A nanobody against a thioredoxin-like protein from Haliotis

The site on this abalone protein poses a problem of mixed chemistry. Its loops present aromatic and aliphatic side chains, exposed backbone groups and charged residues close together, so a binder must cover hydrophobic surface while replacing the hydrogen bonds of any water it displaces. All structures and binding effects described here are inferred by computation, not observed.

The target, possibly one domain of a larger protein: MRHVRTRVDFDESLAVNHGKLVVVDFYRDGCPACKEMTPFLEFLSKDFMYRDIVFLKVNVDVNQETATACNVTFLPTFKFYRSRREVDQIEGADQSQLVAKIQKHM

The starting nanobody: EVQLVESGGGLVQPGGSLRLSCTASGMITKNNELGWYRQAPGNQRELAATITTGGIINYADSVKGRFTISRDKNTVYLQMNSLKPEDTAVYYCHLTQEISPYKTRMYWGQGTQVTVSS

Predicted starting complex, target first:
Amino acid sequence: MRHVRTRVDFDESLAVNHGKLVVVDFYRDGCPACKEMTPFLEFLSKDFMYRDIVFLKVNVDVNQETATACNVTFLPTFKFYRSRREVDQIEGADQSQLVAKIQKHM
Amino acid sequence: EVQLVESGGGLVQPGGSLRLSCTASGMITKNNELGWYRQAPGNQRELAATITTGGIINYADSVKGRFTISRDKNTVYLQMNSLKPEDTAVYYCHLTQEISPYKTRMYWGQGTQVTVSS
Repeated sequence: MRHVRTRVDFDESLAVNHGKLVVVDFYRDGCPACKEMTPFLEFLSKDFMYRDIVFLKVNVDVNQETATACNVTFLPTFKFYRSRREVDQIEGADQSQLVAKIQKHM
Repeated sequence: EVQLVESGGGLVQPGGSLRLSCTASGMITKNNELGWYRQAPGNQRELAATITTGGIINYADSVKGRFTISRDKNTVYLQMNSLKPEDTAVYYCHLTQEISPYKTRMYWGQGTQVTVSS
């Protein structure tokens, strides 16, 4: 999974993946719920069913500008993008909802 | 509802000192992190200093040795010494707390202006 460390890198990552579903995990290291979701997100990113989905991670303490621009107030937050536009989100750690929304938008 | 109220900003000469304070009120959980982020014009907001209820402290490299963070329960202080023009920014109080085992929430203050000018 790719870690996006700046706002410029975030915007470029959305641009180069135009036409693909982009799932962005907003997290921080001191967040237990975020930590529990990491193995699950890693599992999804390696599943052949989801090979055309781009999984990105944004550490809000490293990339605060991106978190602020995306109005992230809860952690973890998963934001779903298609063609640079946010099409959905999840606030909080919910594995079933993450799969459901991936399948909805893929 | 949680509210963060900052104070202590102002205008100071290079080499001077300021003390910022922020009080968090409302539904505050026992385990949380209070701190300060800052944003200069044209720049992204960046961490300056944070402190947990357990006393774990983090500083940005740019302020180490000049800034001291401390807290008294739900009030956080930032002692800013040896101020430089590059410290000029809006300083935002920040609170992070767990609201459930599955969800953490971040809160921001309105910001207080610190201006260091010769």

Numbering is sequential along each chain, without an antibody scheme. Initially, the binder's CDR3 residues Tyr102, Thr104 and Met106 form backbone hydrogen bonds with target Ala93, Leu75 and Thr73, respectively, while its Ile99, Lys103 and Arg105 surround target Phe74. Binder Glu33 and Thr96 engage target Arg28, and framework residues meet target Asp61, Gln64 and Glu65. Each trial edits the working design, the best binder so far.

1. With p.Pro101Phe + p.Lys103Met + p.Thr104Ile + p.Met106Thr in CDR3, predicted affinity falls sharply. No reliable complex emerges, so the new contacts are unknown. Binder Pro101 only grazed target Ala33, but the other edited residues contacted target Val72 to Leu75, Glu91 and Gly92. Adding two β-branched side chains may disturb this segment, although no edit is isolated. The starting design stays.

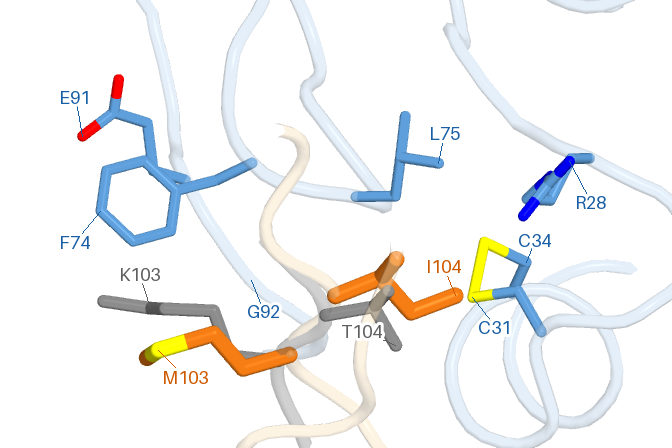
Edits p.Thr104Ile and p.Lys103Met, laid onto the earlier pose near target Phe74 and Leu75, with old side chains gray, new ones orange and target residues blue. Here and below, any dashes link polar atoms that lie close in one sampled model; the description keeps to bonds found in a majority of the models.

2. Alone, p.Lys103Arg leaves predicted affinity essentially unchanged. Like lysine, arginine lies against target Phe74, Glu91 and Gly92, and it adds a hydrogen bond to the Glu91 backbone. Binder Met106 also reaches target Val60. These additions bring no clear benefit, and the edit is not kept.

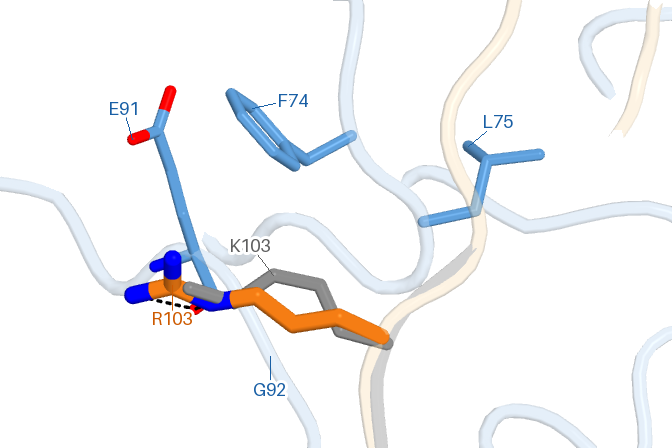
Edit p.Lys103Arg beside target Phe74, Glu91 and Gly92.

3. The combination p.Ile99Val + p.Tyr102Ile + p.Arg105Glu + p.Met106Leu is predicted to weaken binding. Backbone bonds survive, and binder Glu105 still meets target Phe74. However, the shorter Val99 hardly reaches that ring, and Leu106 retains methionine's packing against target Leu75 but not Val72 or Thr73. Reduced hydrophobic coverage is a plausible cause, and the set is dropped.

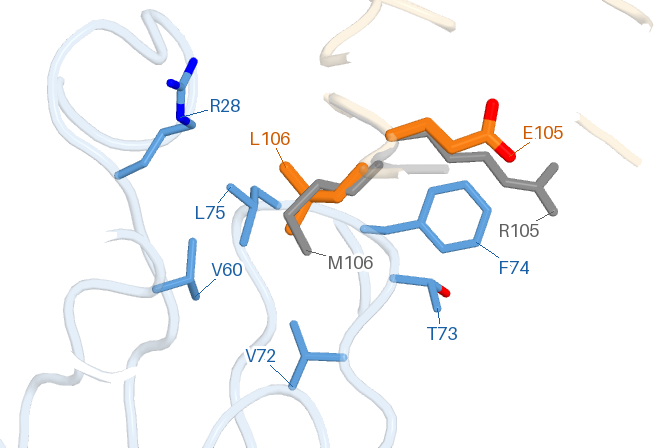
Edits p.Met106Leu and p.Arg105Glu near target Val72, Thr73, Phe74 and Leu75.

4. Predicted affinity also falls with p.Lys103Arg + p.Arg105Trp. The nanobody moves to another site, where its Trp105 leaves target Phe74 for Lys46, Asp47, Phe48 and Arg51, and its Arg103 bonds to the target's Ser45 backbone. Since Arg103 alone was neutral, the bulky indole is the likelier cause. The pair is discarded.

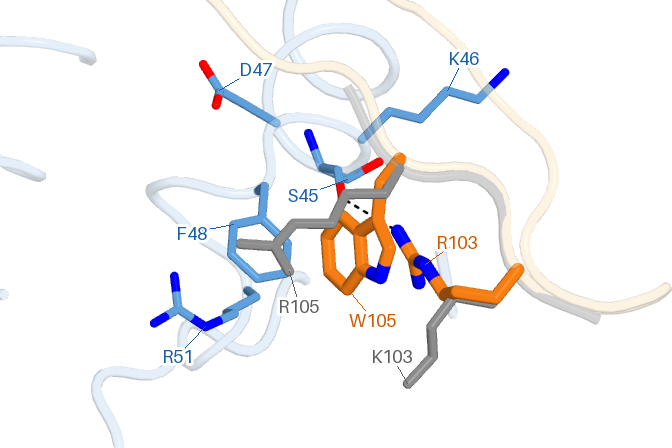
Edits p.Arg105Trp and p.Lys103Arg, with the old binder laid onto the new pose, near target Ser45, Phe48 and Arg51.

5. Together, p.Glu98Asp + p.Ile99Asp + p.Tyr102His + p.Thr104Leu are predicted to strengthen binding. Binder Leu104 keeps the backbone bond to target Leu75 and now rests against Cys31, a suitable nonpolar partner. Asp99 and His102 preserve their predecessors' contacts, while Asp98 lets go of target Pro32. Target Arg28 loses its salt bridge with binder Glu33 but gains a hydrogen bond from His94. Leucine may explain the gain, but is not tested separately. All four edits enter the working design.

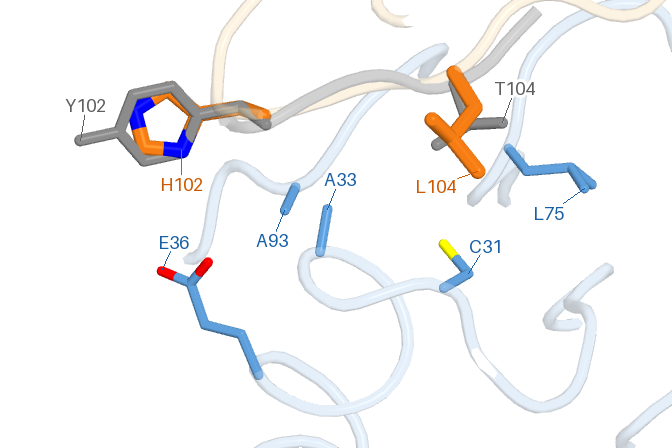
Edits p.Tyr102His and p.Thr104Leu near target Cys31, Leu75 and Ala93.

6. With p.Thr52Ser + p.Lys103Arg, predicted affinity rises. Binder Arg103 keeps lysine's contacts with target Phe74 and Gly92 and again bonds to the Glu91 backbone, a natural acceptor for its guanidinium. Position 52, in CDR2, has no lasting target contact before or after. Arginine was neutral in the earlier background, so the gain cannot be assigned to it alone. Both edits are carried forward.

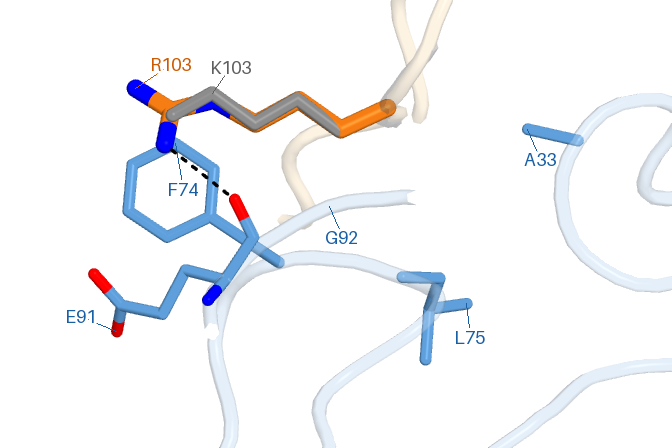
Edit p.Lys103Arg near target Phe74, Leu75, Glu91 and Gly92.

7. The set p.His102Phe + p.Arg103Thr + p.Leu104Ile + p.Arg105Lys is predicted to weaken binding greatly. No credible pose is found. The original residues ran across target Ala93, Gly92, Phe74, Leu75 and Cys31, and shortening residue 103 while moving the branch of residue 104 toward the backbone may spoil that fit. The working design stands.

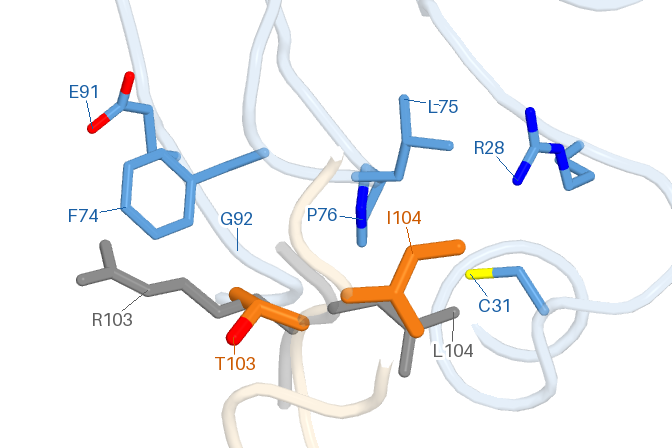
Edits p.Leu104Ile and p.Arg103Thr near target Cys31, Phe74, Leu75 and Glu91.

8. In CDR1, p.Asn31Ile raises predicted affinity. Neither side chain contacts the target consistently, but neighboring binder Asn32 gains a hydrogen bond to the target's Gly30 backbone, and Glu33 recovers its salt bridge with Arg28. Framework Gln44 also bonds to the target's Val62 backbone. Isoleucine may therefore act indirectly, by positioning the loop. It is retained.

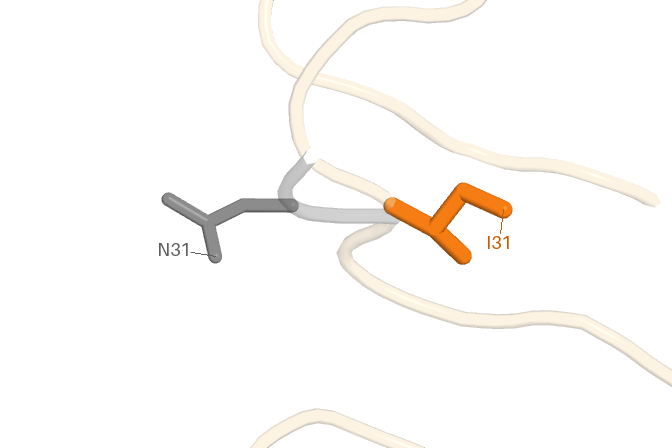
Edit p.Asn31Ile, with no target residue close enough to be drawn.

9. Introducing p.Thr96Asn in CDR3 is predicted to weaken binding. Threonine hydrogen-bonded to target Arg28, whereas asparagine only brushes it, and binder Asn32 loses its bond to target Gly30. The larger amide may fit poorly here and unsettle CDR1. Threonine stays.

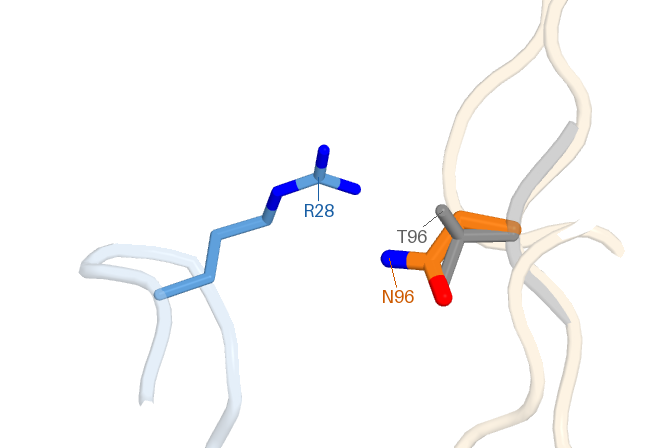
Edit p.Thr96Asn beside target Arg28.

10. The CDR2 edit p.Thr53Ser makes no appreciable difference to predicted affinity. Neither residue engages the target, which fits a neutral loss of a methyl group. Binder Gln44 stops leaning on target Glu65, at no evident cost. The edit is not adopted.

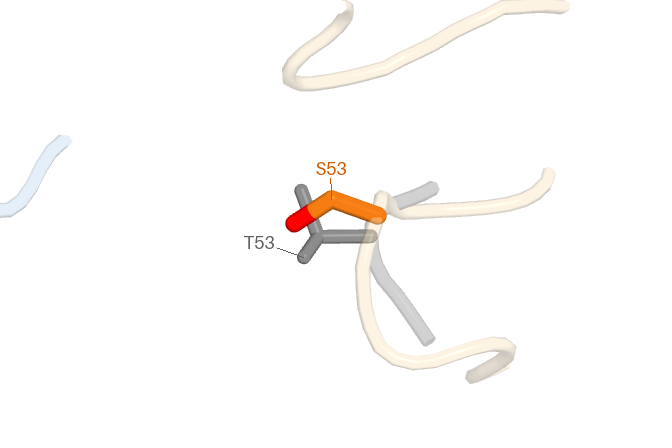
Edit p.Thr53Ser, with no target residue within drawing range.

11. For p.Ile56Thr, predicted affinity again holds level. This CDR2 position lies outside the interface whether nonpolar or polar, and the same contact between binder Gln44 and target Glu65 disappears. The working design keeps isoleucine.

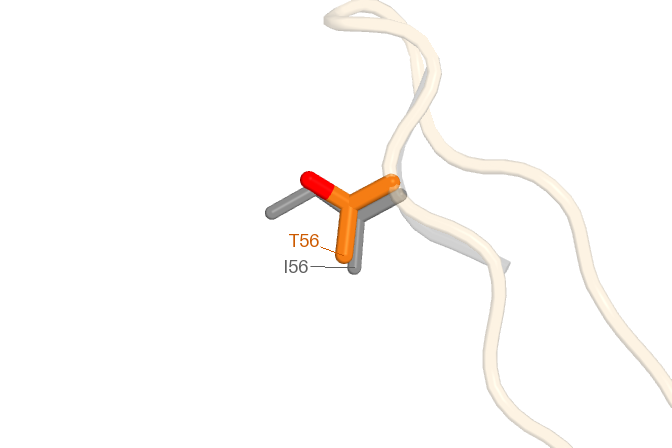
Edit p.Ile56Thr, shown without target residues because none is near.

12. With p.Arg103Thr + p.Arg105Tyr, predicted affinity falls steeply, and the complex cannot be modelled with confidence. Both binder arginines flanked target Phe74. Threonine is probably too short to reach the target's Glu91 backbone, and tyrosine lacks arginine's flexibility, but their effects cannot be separated. Neither is kept.

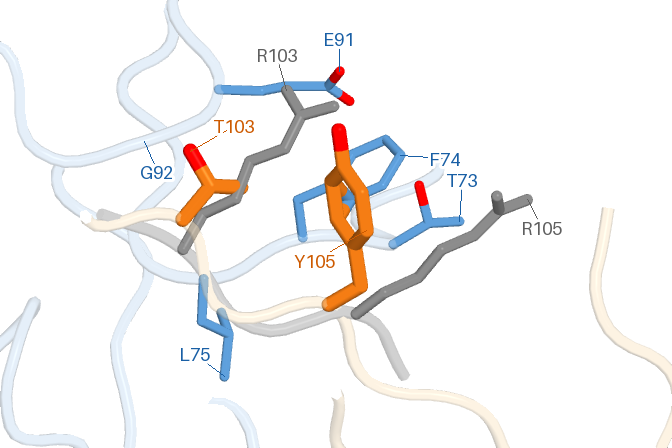
Edits p.Arg103Thr and p.Arg105Tyr near target Thr73, Phe74 and Glu91.

13. Combining p.Glu33Gly + p.Arg103Met + p.Leu104Ile + p.Arg105Ile is predicted to weaken binding severely. Nonpolar contact persists: binder Met103 and Ile105 cover target Phe74, and Ile104 touches Arg28, Cys31 and Leu75. Yet Gly33 cannot form the salt bridge to target Arg28, and Met103 cannot donate the bond to Glu91. Framework Tyr37 and Gln44 also lose hydrogen bonds, though Asn32 gains one to Arg28. Packing apparently cannot replace these polar interactions, and the set is rejected.

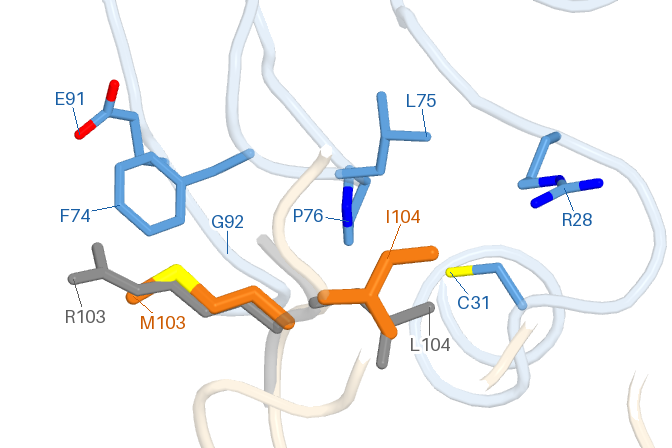
Edits p.Arg103Met and p.Leu104Ile near target Arg28, Cys31, Phe74 and Glu91.

14. With p.Thr96Ala, predicted affinity rises. Alanine gives up the hydrogen bond to target Arg28 and scarcely contacts it, while binder Gln44 shifts its packing from target Glu65 to Gln64. Both alanine and asparagine lose that bond, so its loss alone cannot explain trial 9. A small residue may simply leave Arg28 room for its other partners. Ala96 joins the working design.

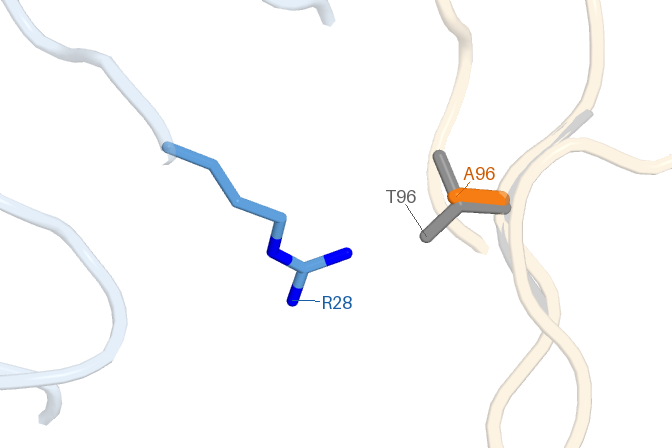
Edit p.Thr96Ala beside target Arg28.

15. The pair p.Arg103Lys + p.Leu104Gly causes a large fall in predicted affinity. No dependable pose remains. Lysine was tolerated earlier, so suspicion falls on glycine, which removes the side chain facing target Cys31 and may loosen the backbone paired with Leu75. The pair is set aside.

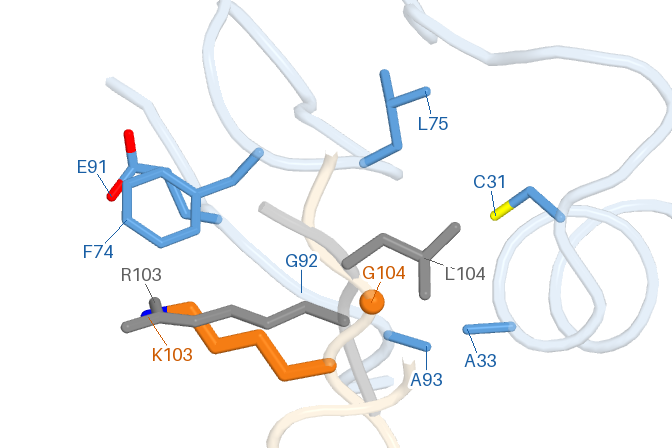
Edits p.Arg103Lys and p.Leu104Gly near target Cys31, Phe74, Leu75 and Glu91.

16. Making p.His102Ser + p.Met106His is predicted to weaken binding markedly. The pose changes, with binder residue 102 leaving target Ala93 to touch Phe74 and pair with the Leu75 backbone. His106 abandons methionine's contacts around target Thr73 and Leu75, instead meeting Thr68 and bonding to the Val72 backbone. CDR3 appears to slip out of register, perhaps because histidine suits methionine's nonpolar site poorly. Neither edit is retained.

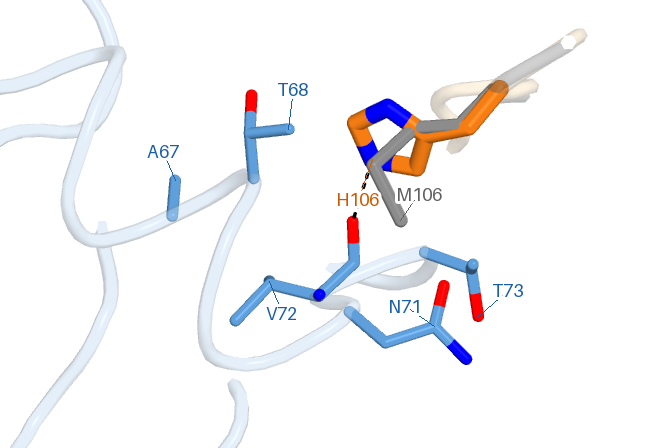
Edit p.Met106His, with the old binder laid onto the new pose, near target Thr68, Val72 and Thr73.

17. On its own, p.Leu104Phe lowers predicted affinity substantially. The ring preserves the contact with target Cys31 and the backbone bond to Leu75, and adds packing against Leu75. However, binder Tyr37 loses its hydrogen bonds to target Arg28 and Asp61. The extra bulk may displace the framework, a cost that smaller gains at binder Arg45 and Met106 do not appear to offset. Leucine stays.

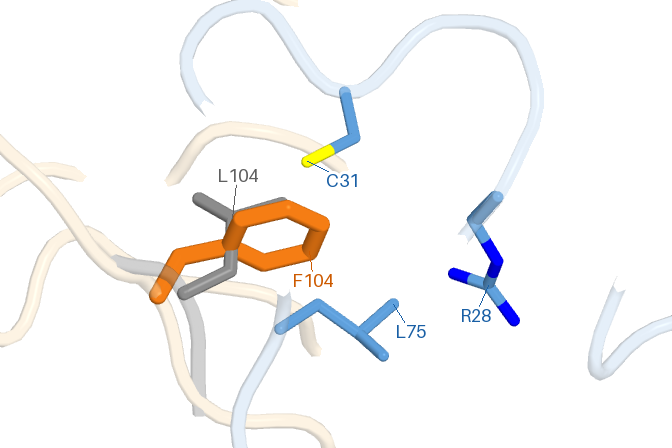
Edit p.Leu104Phe near target Arg28, Cys31 and Leu75.

The best design is that of trial 14, carrying p.Asn31Ile + p.Thr52Ser + p.Thr96Ala + p.Glu98Asp + p.Ile99Asp + p.Tyr102His + p.Lys103Arg + p.Thr104Leu. Its interface is modelled with confidence, and its predicted affinity is far above that of the start.

The final sequence: EVQLVESGGGLVQPGGSLRLSCTASGMITKINELGWYRQAPGNQRELAATISTGGIINYADSVKGRFTISRDKNTVYLQMNSLKPEDTAVYYCHLAQDDSPHRLRMYWGQGTQVTVSS

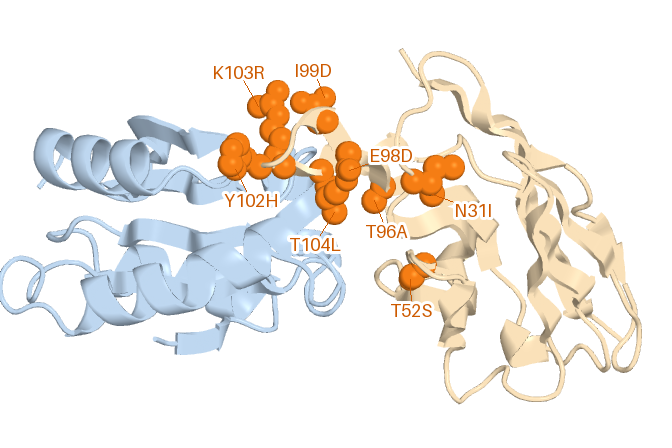
The whole final complex, with the target pale blue, the binder pale orange and side chains that differ from the start as orange spheres.

The predictions favor a binder whose CDR3 residues 102, 104 and 106 pair their backbones with target Ala93, Leu75 and Thr73. They favor leucine at 104 against target Cys31, flexible methionine at 106 across Val72 and Leu75, and long, basic side chains at 103 and 105 around Phe74. Around target Arg28, they favor polar partners in binder Glu33, Tyr37 and His94, with a small alanine at 96. Binder Ile31 appears to support the adjacent CDR1 contacts, while framework Tyr37, Gln44, Arg45 and Trp108 hold the target's Asp61 to Glu65 stretch. The CDR2 positions 53 and 56 offer little with the substitutions tried.

The clearest edits to avoid are phenylalanine at binder position 104 and asparagine at 96. Glycine or isoleucine at 104, threonine at 103, aromatic residues at 105 and replacements for Met106 are also disfavored, though only in combination with other edits. Overall, the predictions favor nonpolar side chains sized to fit without disturbing the surrounding hydrogen bonds.